Q: The target is a PIN domain-containing protein from Halobacteria: MSRYTADGVAMARYLIDRLPPAVDELFERAEQGIDVIEAPTVTVSEAIWTTVNKKEIAGVTVDTTPNAVLRGLVNDGPVQIAPADEQDLAVAGSLIDHYTLHDALLIANHRVRGTEAVITKDEAFASEATVWR

The starting binder is a nanobody, numbered sequentially along its chain: QVQLQESGGGLVQAGGSLRLSCAASGIDFRIVAGAWYRQTPGKQRERIAIISIGGSADYVDSVKGRFTISRDDAKNTMYLQMNSLIPEDTAVYYCNLIRNHRGINLHFWGRGTQVTVSS

The two are predicted to dock like this:
């Protein structure tokens, strides 16, 4: 059982069926209970905001509500919320000189939770194990 | 890959009729709702008719009684029968399919077909 930390872009693309094949397989394995996909509150919030407010994501027009997004990701979907705590904030604080606040919180959660990799399209995470293919 | 192609547009005299078709590939028609939109220059697209997966239809007031939306799921095709056309119906008509996927409505669009109603 492998554990992964998802960013907001990955979760938005999961909802609209626009994941690359290797990431799509990770989400399928999580749906089956074979692997675990976690996400900190900040990236779940980003996924909600993006899917509700952007007219188009990865070439697809999206029409949804915040509650439908949360239900699709968490209640009926494979994502487990991994809330940040004081330890997450301390780690994120050491990162804000090099990363945006959102990226620092994502990396901090990944490190504190000890997940295998961050599921992210973002190449700026050079010091982290990442998955996007 | 989902692809939608409208056909049946063209020039028609006021009082005439046209039937628009929207042929779909790469998507199962049994799991989508369908809609027709139209757009005049300088305005936003407006939805004028919608048909549910179960076949229930609804219309905006300006086309009610004149336009009929229908679907043939075996042919992956949706239709708009337009009767009693008036010059105000002149627009580009777009077909739209709506797939609910993981609780999210995903919209797929055709390229549009021009309908011109002359007086």
């Amino acid at each position: 059982m492998s554990r992964y930390t998802a960013d907001g872009v990955a979760m938005a693309r999961y909802l609209i069926d626009r994941l690359p094949p290797a990431v799509d397989e990770l989400f399928e394995r999580a749906e089956q209970g074979i692997d675990v996909i976690e996400a900190p509150t900040v990236t779940v919030s980003e996924a909600i905001w993006t899917t509700v407010n952007k007219k188009e994501i990865a070439g697809v027009t999206v029409d949804t509500t915040p509650n439908a997004v949360l239900r699709g990701l968490v209640n009926d979907g494979p994502v487990q919320i991994a809330p940040a705590d004081e330890q997450d904030l301390a780690v994120a604080g050491s990162l804000i000189d090099h990363y945006t606040l959102h990226d620092a919180l994502l990396i901090a959660n990944h490190r504190v939770r000890g997940t295998e990799a961050v599921i992210t399209k973002d190449e700026a995470f050079a010091s982290e194990a990442t998955v996007w293919r | 890959q989902v692809q939608l192609q409208e056909s049946g547009g063209g020039l028609v005299q006021a009082g005439g009729s046209l039937r628009l078709s929207c042929a779909a590939s790469g998507i199962d028609f049994r799991i989508v709702a369908g809609a027709w939109y139209r757009q005049t220059p300088g305005k936003q697209r407006e939805r004028i008719a919608i048909i549910s997966i179960g076949g229930s239809a609804d219309y905006v007031d300006s086309v009610k009684g004149r336009f009929t939306i229908s679907r043939d799921d075996a042919k992956n095709t949706m239709y708009l029968q337009m009767n009693s056309l008036i010059p105000e119906d002149t627009a580009v008509y777009y077909c739209n399919l709506i797939r609910n996927h993981r609780g999210i409505n995903l919209h797929f669009w055709g390229r549009g077909t021009q309908v011109t109603v002359s007086s």

A: Every structure and outcome here is a computational prediction, judged at the interface rather than measured.

Q: Is the nanobody a worse binder after N105I, in its CDR3 loop, than it is at the start?

A: Yes, it is predicted to bind worse. The swap trades a polar amide for a branched hydrophobic side chain. Neither version has a reliable placement on the target, so contacts cannot explain the drop. The starting design remains the current lead.

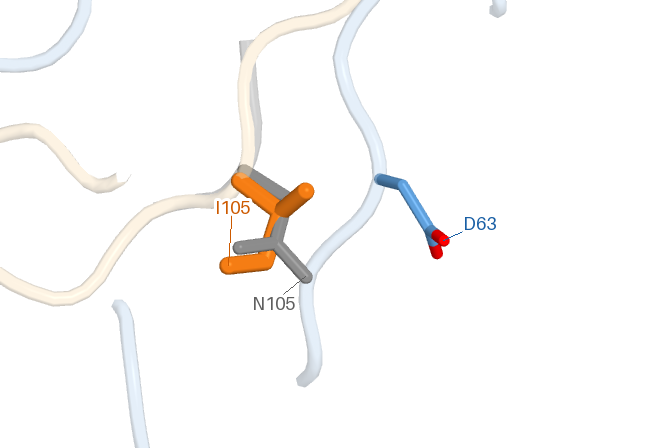
N105I near target D63, with the old side chain in gray, the new one in orange and target residues in blue. Dashes in these pictures mark polar contacts in a single prediction; a bond that most other predictions lack is treated as absent in the text.

Q: Would G103P, also in CDR3, disrupt binding?

A: Yes, predicted binding suffers, and the swap is dropped. Proline restricts the backbone and removes its NH, which may not suit a loop position held by flexible glycine. That is only an inference, since both poses are uncertain.

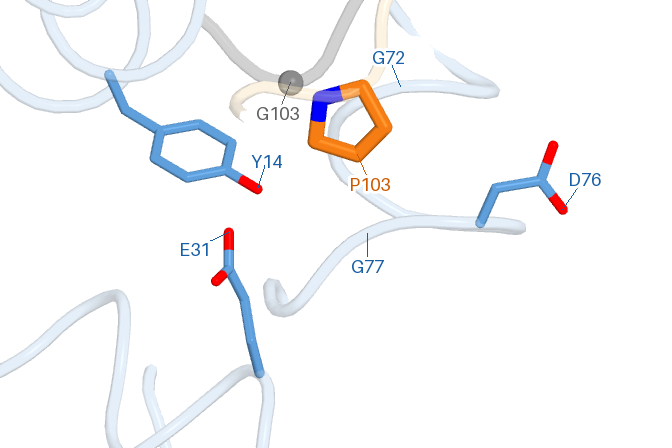
G103P with target Y14, E31, G72, D76 and G77, the old binder laid onto the new pose.

Q: Is R102Y harmful or helpful?

A: Harmful, going by the prediction. An aromatic ring replaces a long, positively charged CDR3 side chain. With no dependable pose before or after, the loss cannot be traced to a target residue. R102 stays.

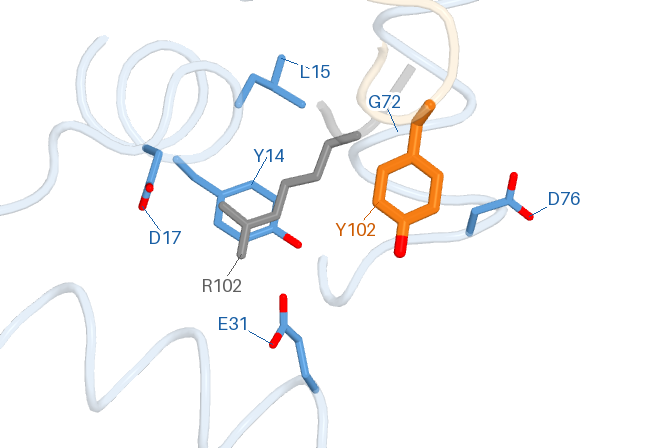
R102Y among target residues including Y14, L15, D17 and E31.

Q: Were the binder to carry H107Y, how would it fare against the current lead?

A: Likely on par with it. One polar aromatic side chain replaces another in CDR3, and the placement remains unresolved. The swap is not kept.

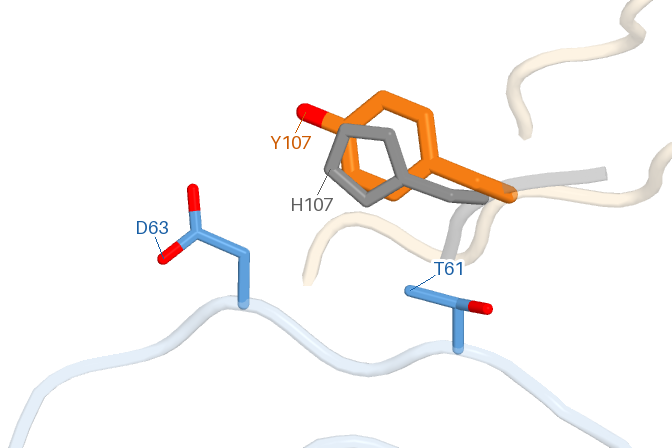
H107Y beside target T61 and D63.

Q: Does G103I/I104Y/N105Y make the association less stable?

A: Yes, the association is expected to be less stable. Three consecutive CDR3 residues become bulkier, and still no trustworthy pose emerges. The blame cannot be assigned to any one swap, and the starting design keeps the lead.

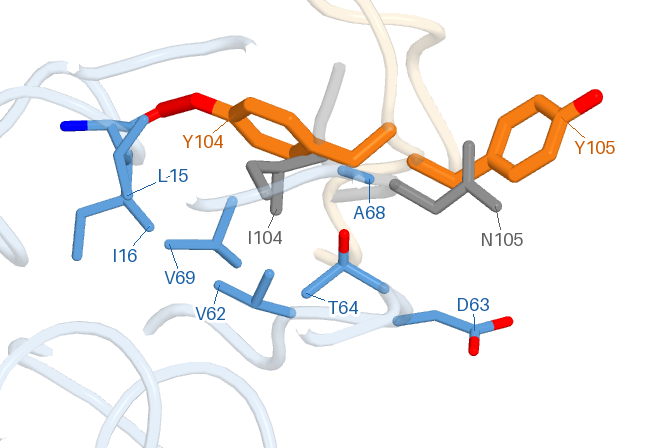
I104Y and N105Y with target residues including L15, I16, V62, D63 and T64.

Q: Does I104A leave the nanobody a worse binder than the current lead?

A: No, it is predicted to bind better. The placement was uncertain with isoleucine, but now a credible pose appears, in which A104 only grazes target V62, D63 and T64. Alanine contributes little contact itself, so its smaller size may be what lets CDR3 settle against the target. This becomes the current lead.

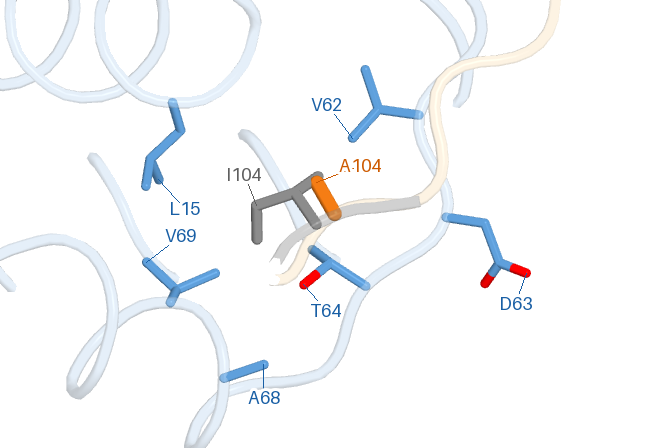
I104A with target residues including V62, D63 and T64.

Q: Would H101F disrupt binding?

A: No, it enhances modelled binding. In CDR3, the histidine rests against target D17. Phenylalanine keeps that contact and also reaches L15 and I16, at the end of a target helix. A larger, less polar ring plausibly suits those hydrophobic side chains. H101F is carried forward alongside I104A.

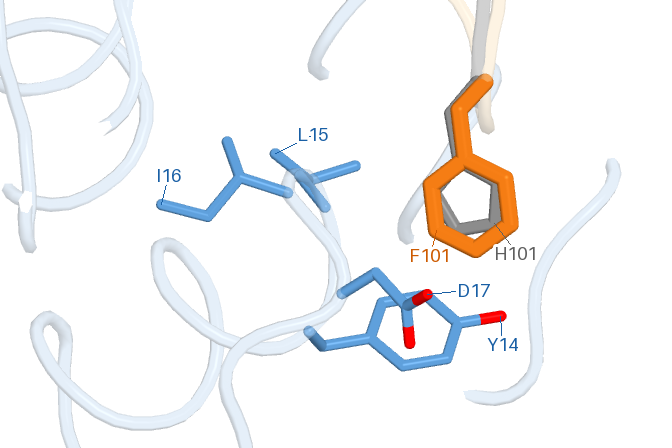
H101F beside target Y14, L15, I16 and D17.

Q: Does R102D hurt or help?

A: It appears to hurt badly. In the current lead, R102 forms a salt bridge with target E31, hydrogen-bonds to the backbone of Y14 and lies against Y14 and L15. Aspartate is much shorter and would bring a negative charge toward E31. The model no longer places the binder reliably, and the swap is discarded.

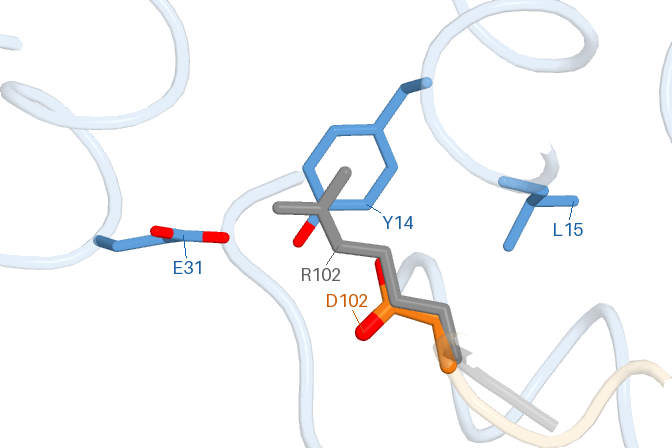
R102D with target Y14, L15 and E31, the variant laid onto the earlier design's pose.

Q: With R102Q instead, how would the binder fare?

A: Likely far worse than the current lead, and again the pose becomes uncertain. Glutamine is neutral and can donate hydrogen bonds, so repulsion from target E31 cannot be the whole story at this position. Together with the tyrosine and aspartate results, this suggests a need for arginine's combination of reach and positive charge. R102 is retained.

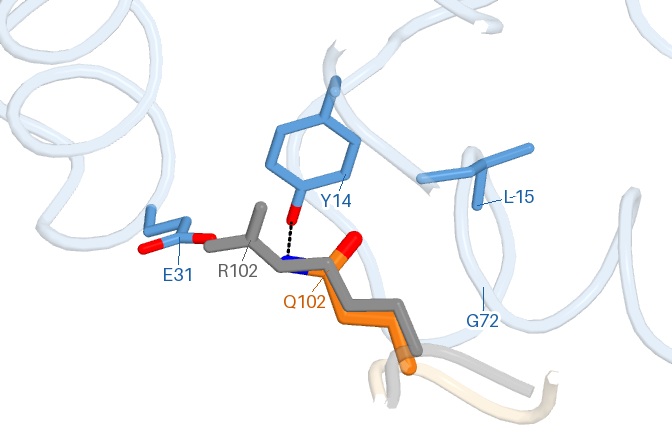
R102Q with target Y14, L15, E31 and G72.

Q: Does R99F destabilize the association?

A: Yes, the computed association is less stable. R99, in CDR3, makes a salt bridge with D17 in a target loop, whereas phenylalanine finds no lasting contact. The ring apparently offers nothing to replace the charge pair, so the lead is unchanged.

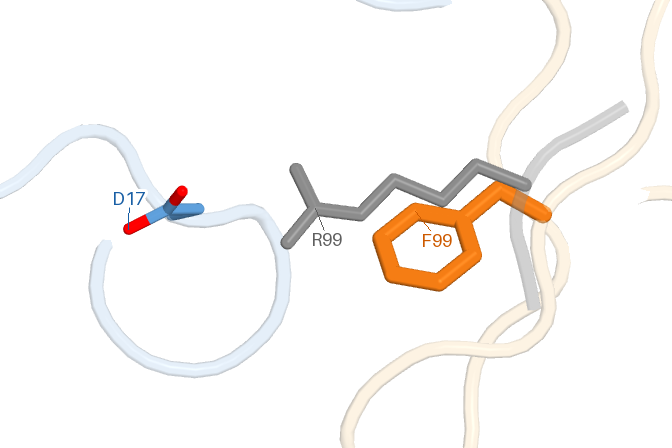
R99F near target D17.

Q: Is the binder worse after N100A/N105I/F108N, all in CDR3?

A: No, it is expected to bind better, and all three swaps join the current lead. Position 100 makes no persistent target contact either way. Position 105 keeps its backbone hydrogen bond to the backbone of target D63. F108 only brushes target R18, while N108 brushes R18 and V60. Elsewhere, the binder's framework gains contacts: Q1 settles against target R18, and W109 hydrogen-bonds to target T61.

Those gains may explain the improvement, but no single swap can take the credit. N105I alone scored worse in the starting design, so it may be a passenger here, or its effect may depend on its neighbours.

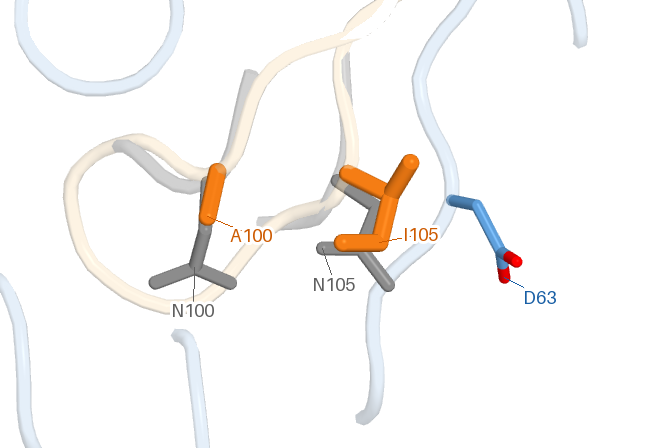
N105I and N100A, with target D63.

Q: Would L106F disturb binding?

A: Yes, predicted binding is severely disrupted. L106, in CDR3, nestles against target I16, V60 and V62, a hydrophobic patch that brings helix, loop and strand together. With phenylalanine there is no dependable pose. The ring is hydrophobic too, so its size or shape is the likely problem. Leucine stays.

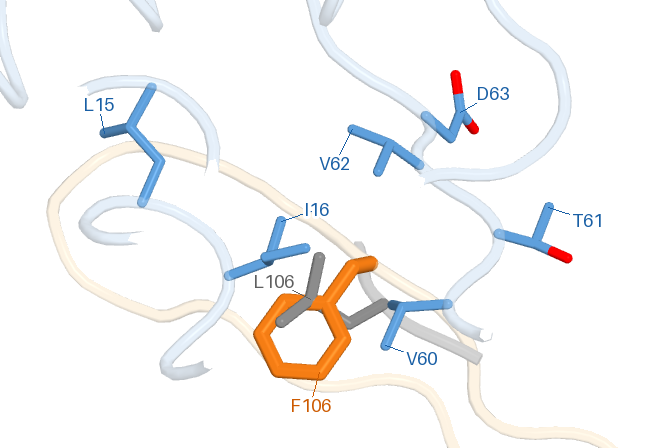
L106F among target residues including I16, V60 and V62.

Q: Is F101L/A104E/L106T harmful or helpful?

A: Very harmful, according to the prediction. The binder gives up the ring against target L15, I16 and D17, gains an acidic side chain near target D63, and has a smaller, more polar residue where leucine met I16, V60 and V62. Any of these could be why the placement becomes unreliable, and this step cannot separate them. None is kept.

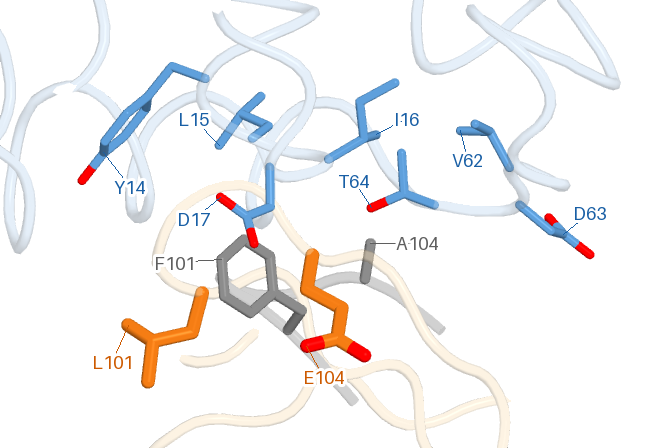
F101L and A104E with target residues including L15, I16, D17 and D63.

Q: How would a binder carrying F101I compare with the current lead?

A: It would likely fare far worse. Isoleucine still touches target D17 but loses L15 and I16. The binder's Q1 also leaves target R18, and its R99 now sits close to that same arginine, positive against positive. Hydrophobicity alone seems insufficient at 101: like histidine, isoleucine misses the helix contacts that phenylalanine makes. F101 remains.

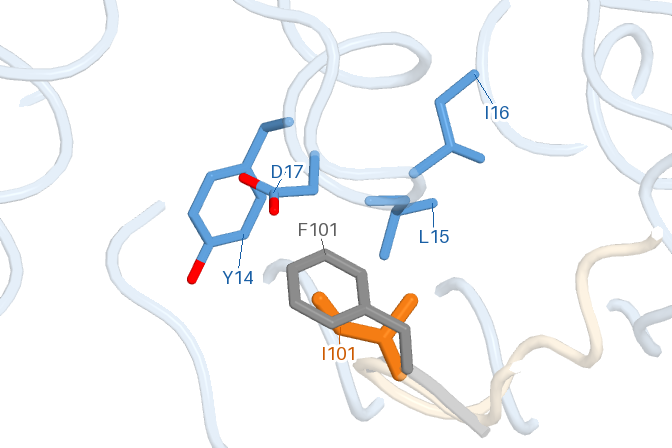
F101I beside target Y14, L15, I16 and D17.

Q: Does G34L, in CDR1, make the association less stable?

A: No, the modelled association becomes more stable, and the swap is kept. Neither glycine nor leucine holds a contact with the target, so the interface does not explain the gain. Leucine might support the nanobody's own loops, but that is conjecture.

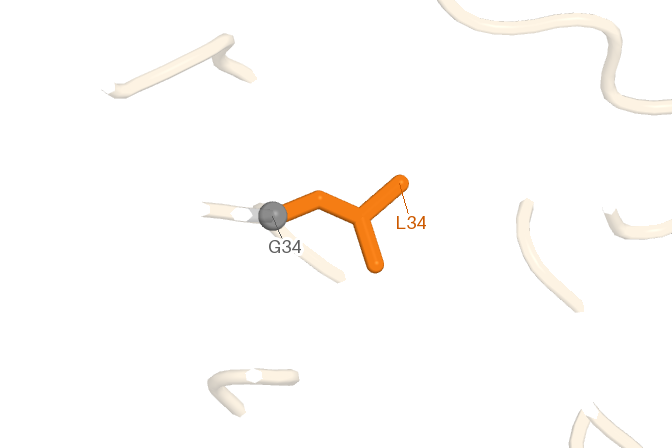
G34L, with no target residue close enough to be drawn.

Q: Which design comes out best overall?

A: The one carrying G34L/N100A/H101F/I104A/N105I/F108N. It is predicted to bind far better than the start, with a confidently modelled interface. Its sequence is: QVQLQESGGGLVQAGGSLRLSCAASGIDFRIVALAWYRQTPGKQRERIAIISIGGSADYVDSVKGRFTISRDDAKNTMYLQMNSLIPEDTAVYYCNLIRAFRGAILHNWGRGTQVTVSS

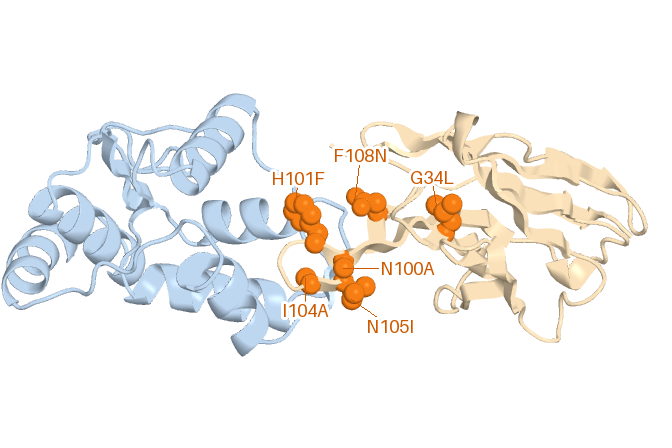
The whole final complex, with the target in pale blue, the binder in pale orange and the side chains that differ from the start as orange spheres.

Q: What does this target want from a binder?

A: The predictions favor a CDR3 that combines charge pairing, well-fitted hydrophobic side chains and backbone hydrogen bonds. They favor arginine at binder position 102, reaching target E31 and the Y14 backbone, and arginine at 99, paired with target D17. Phenylalanine at 101 covers target L15, I16 and D17, while leucine at 106 fits against target I16, V60 and V62.

Along the target's strand and the loop after it, the binder relies largely on its backbone: H107 bonds to the backbone of T61, I105 to that of D63, and G103 to T64. A small residue at binder position 104 seems to let this stretch settle. The framework helps at the edge, with Q1 and V2 meeting target R18 and W109 bonding to target T61. Leucine at binder position 34 is also favored, for reasons the contacts do not reveal.

The predictions argue against giving up either arginine, especially R102, against proline at 103, and against bulk at 104. Nor do they treat hydrophobic residues as interchangeable: isoleucine at 101 and phenylalanine at 106 each bring a large loss in predicted binding.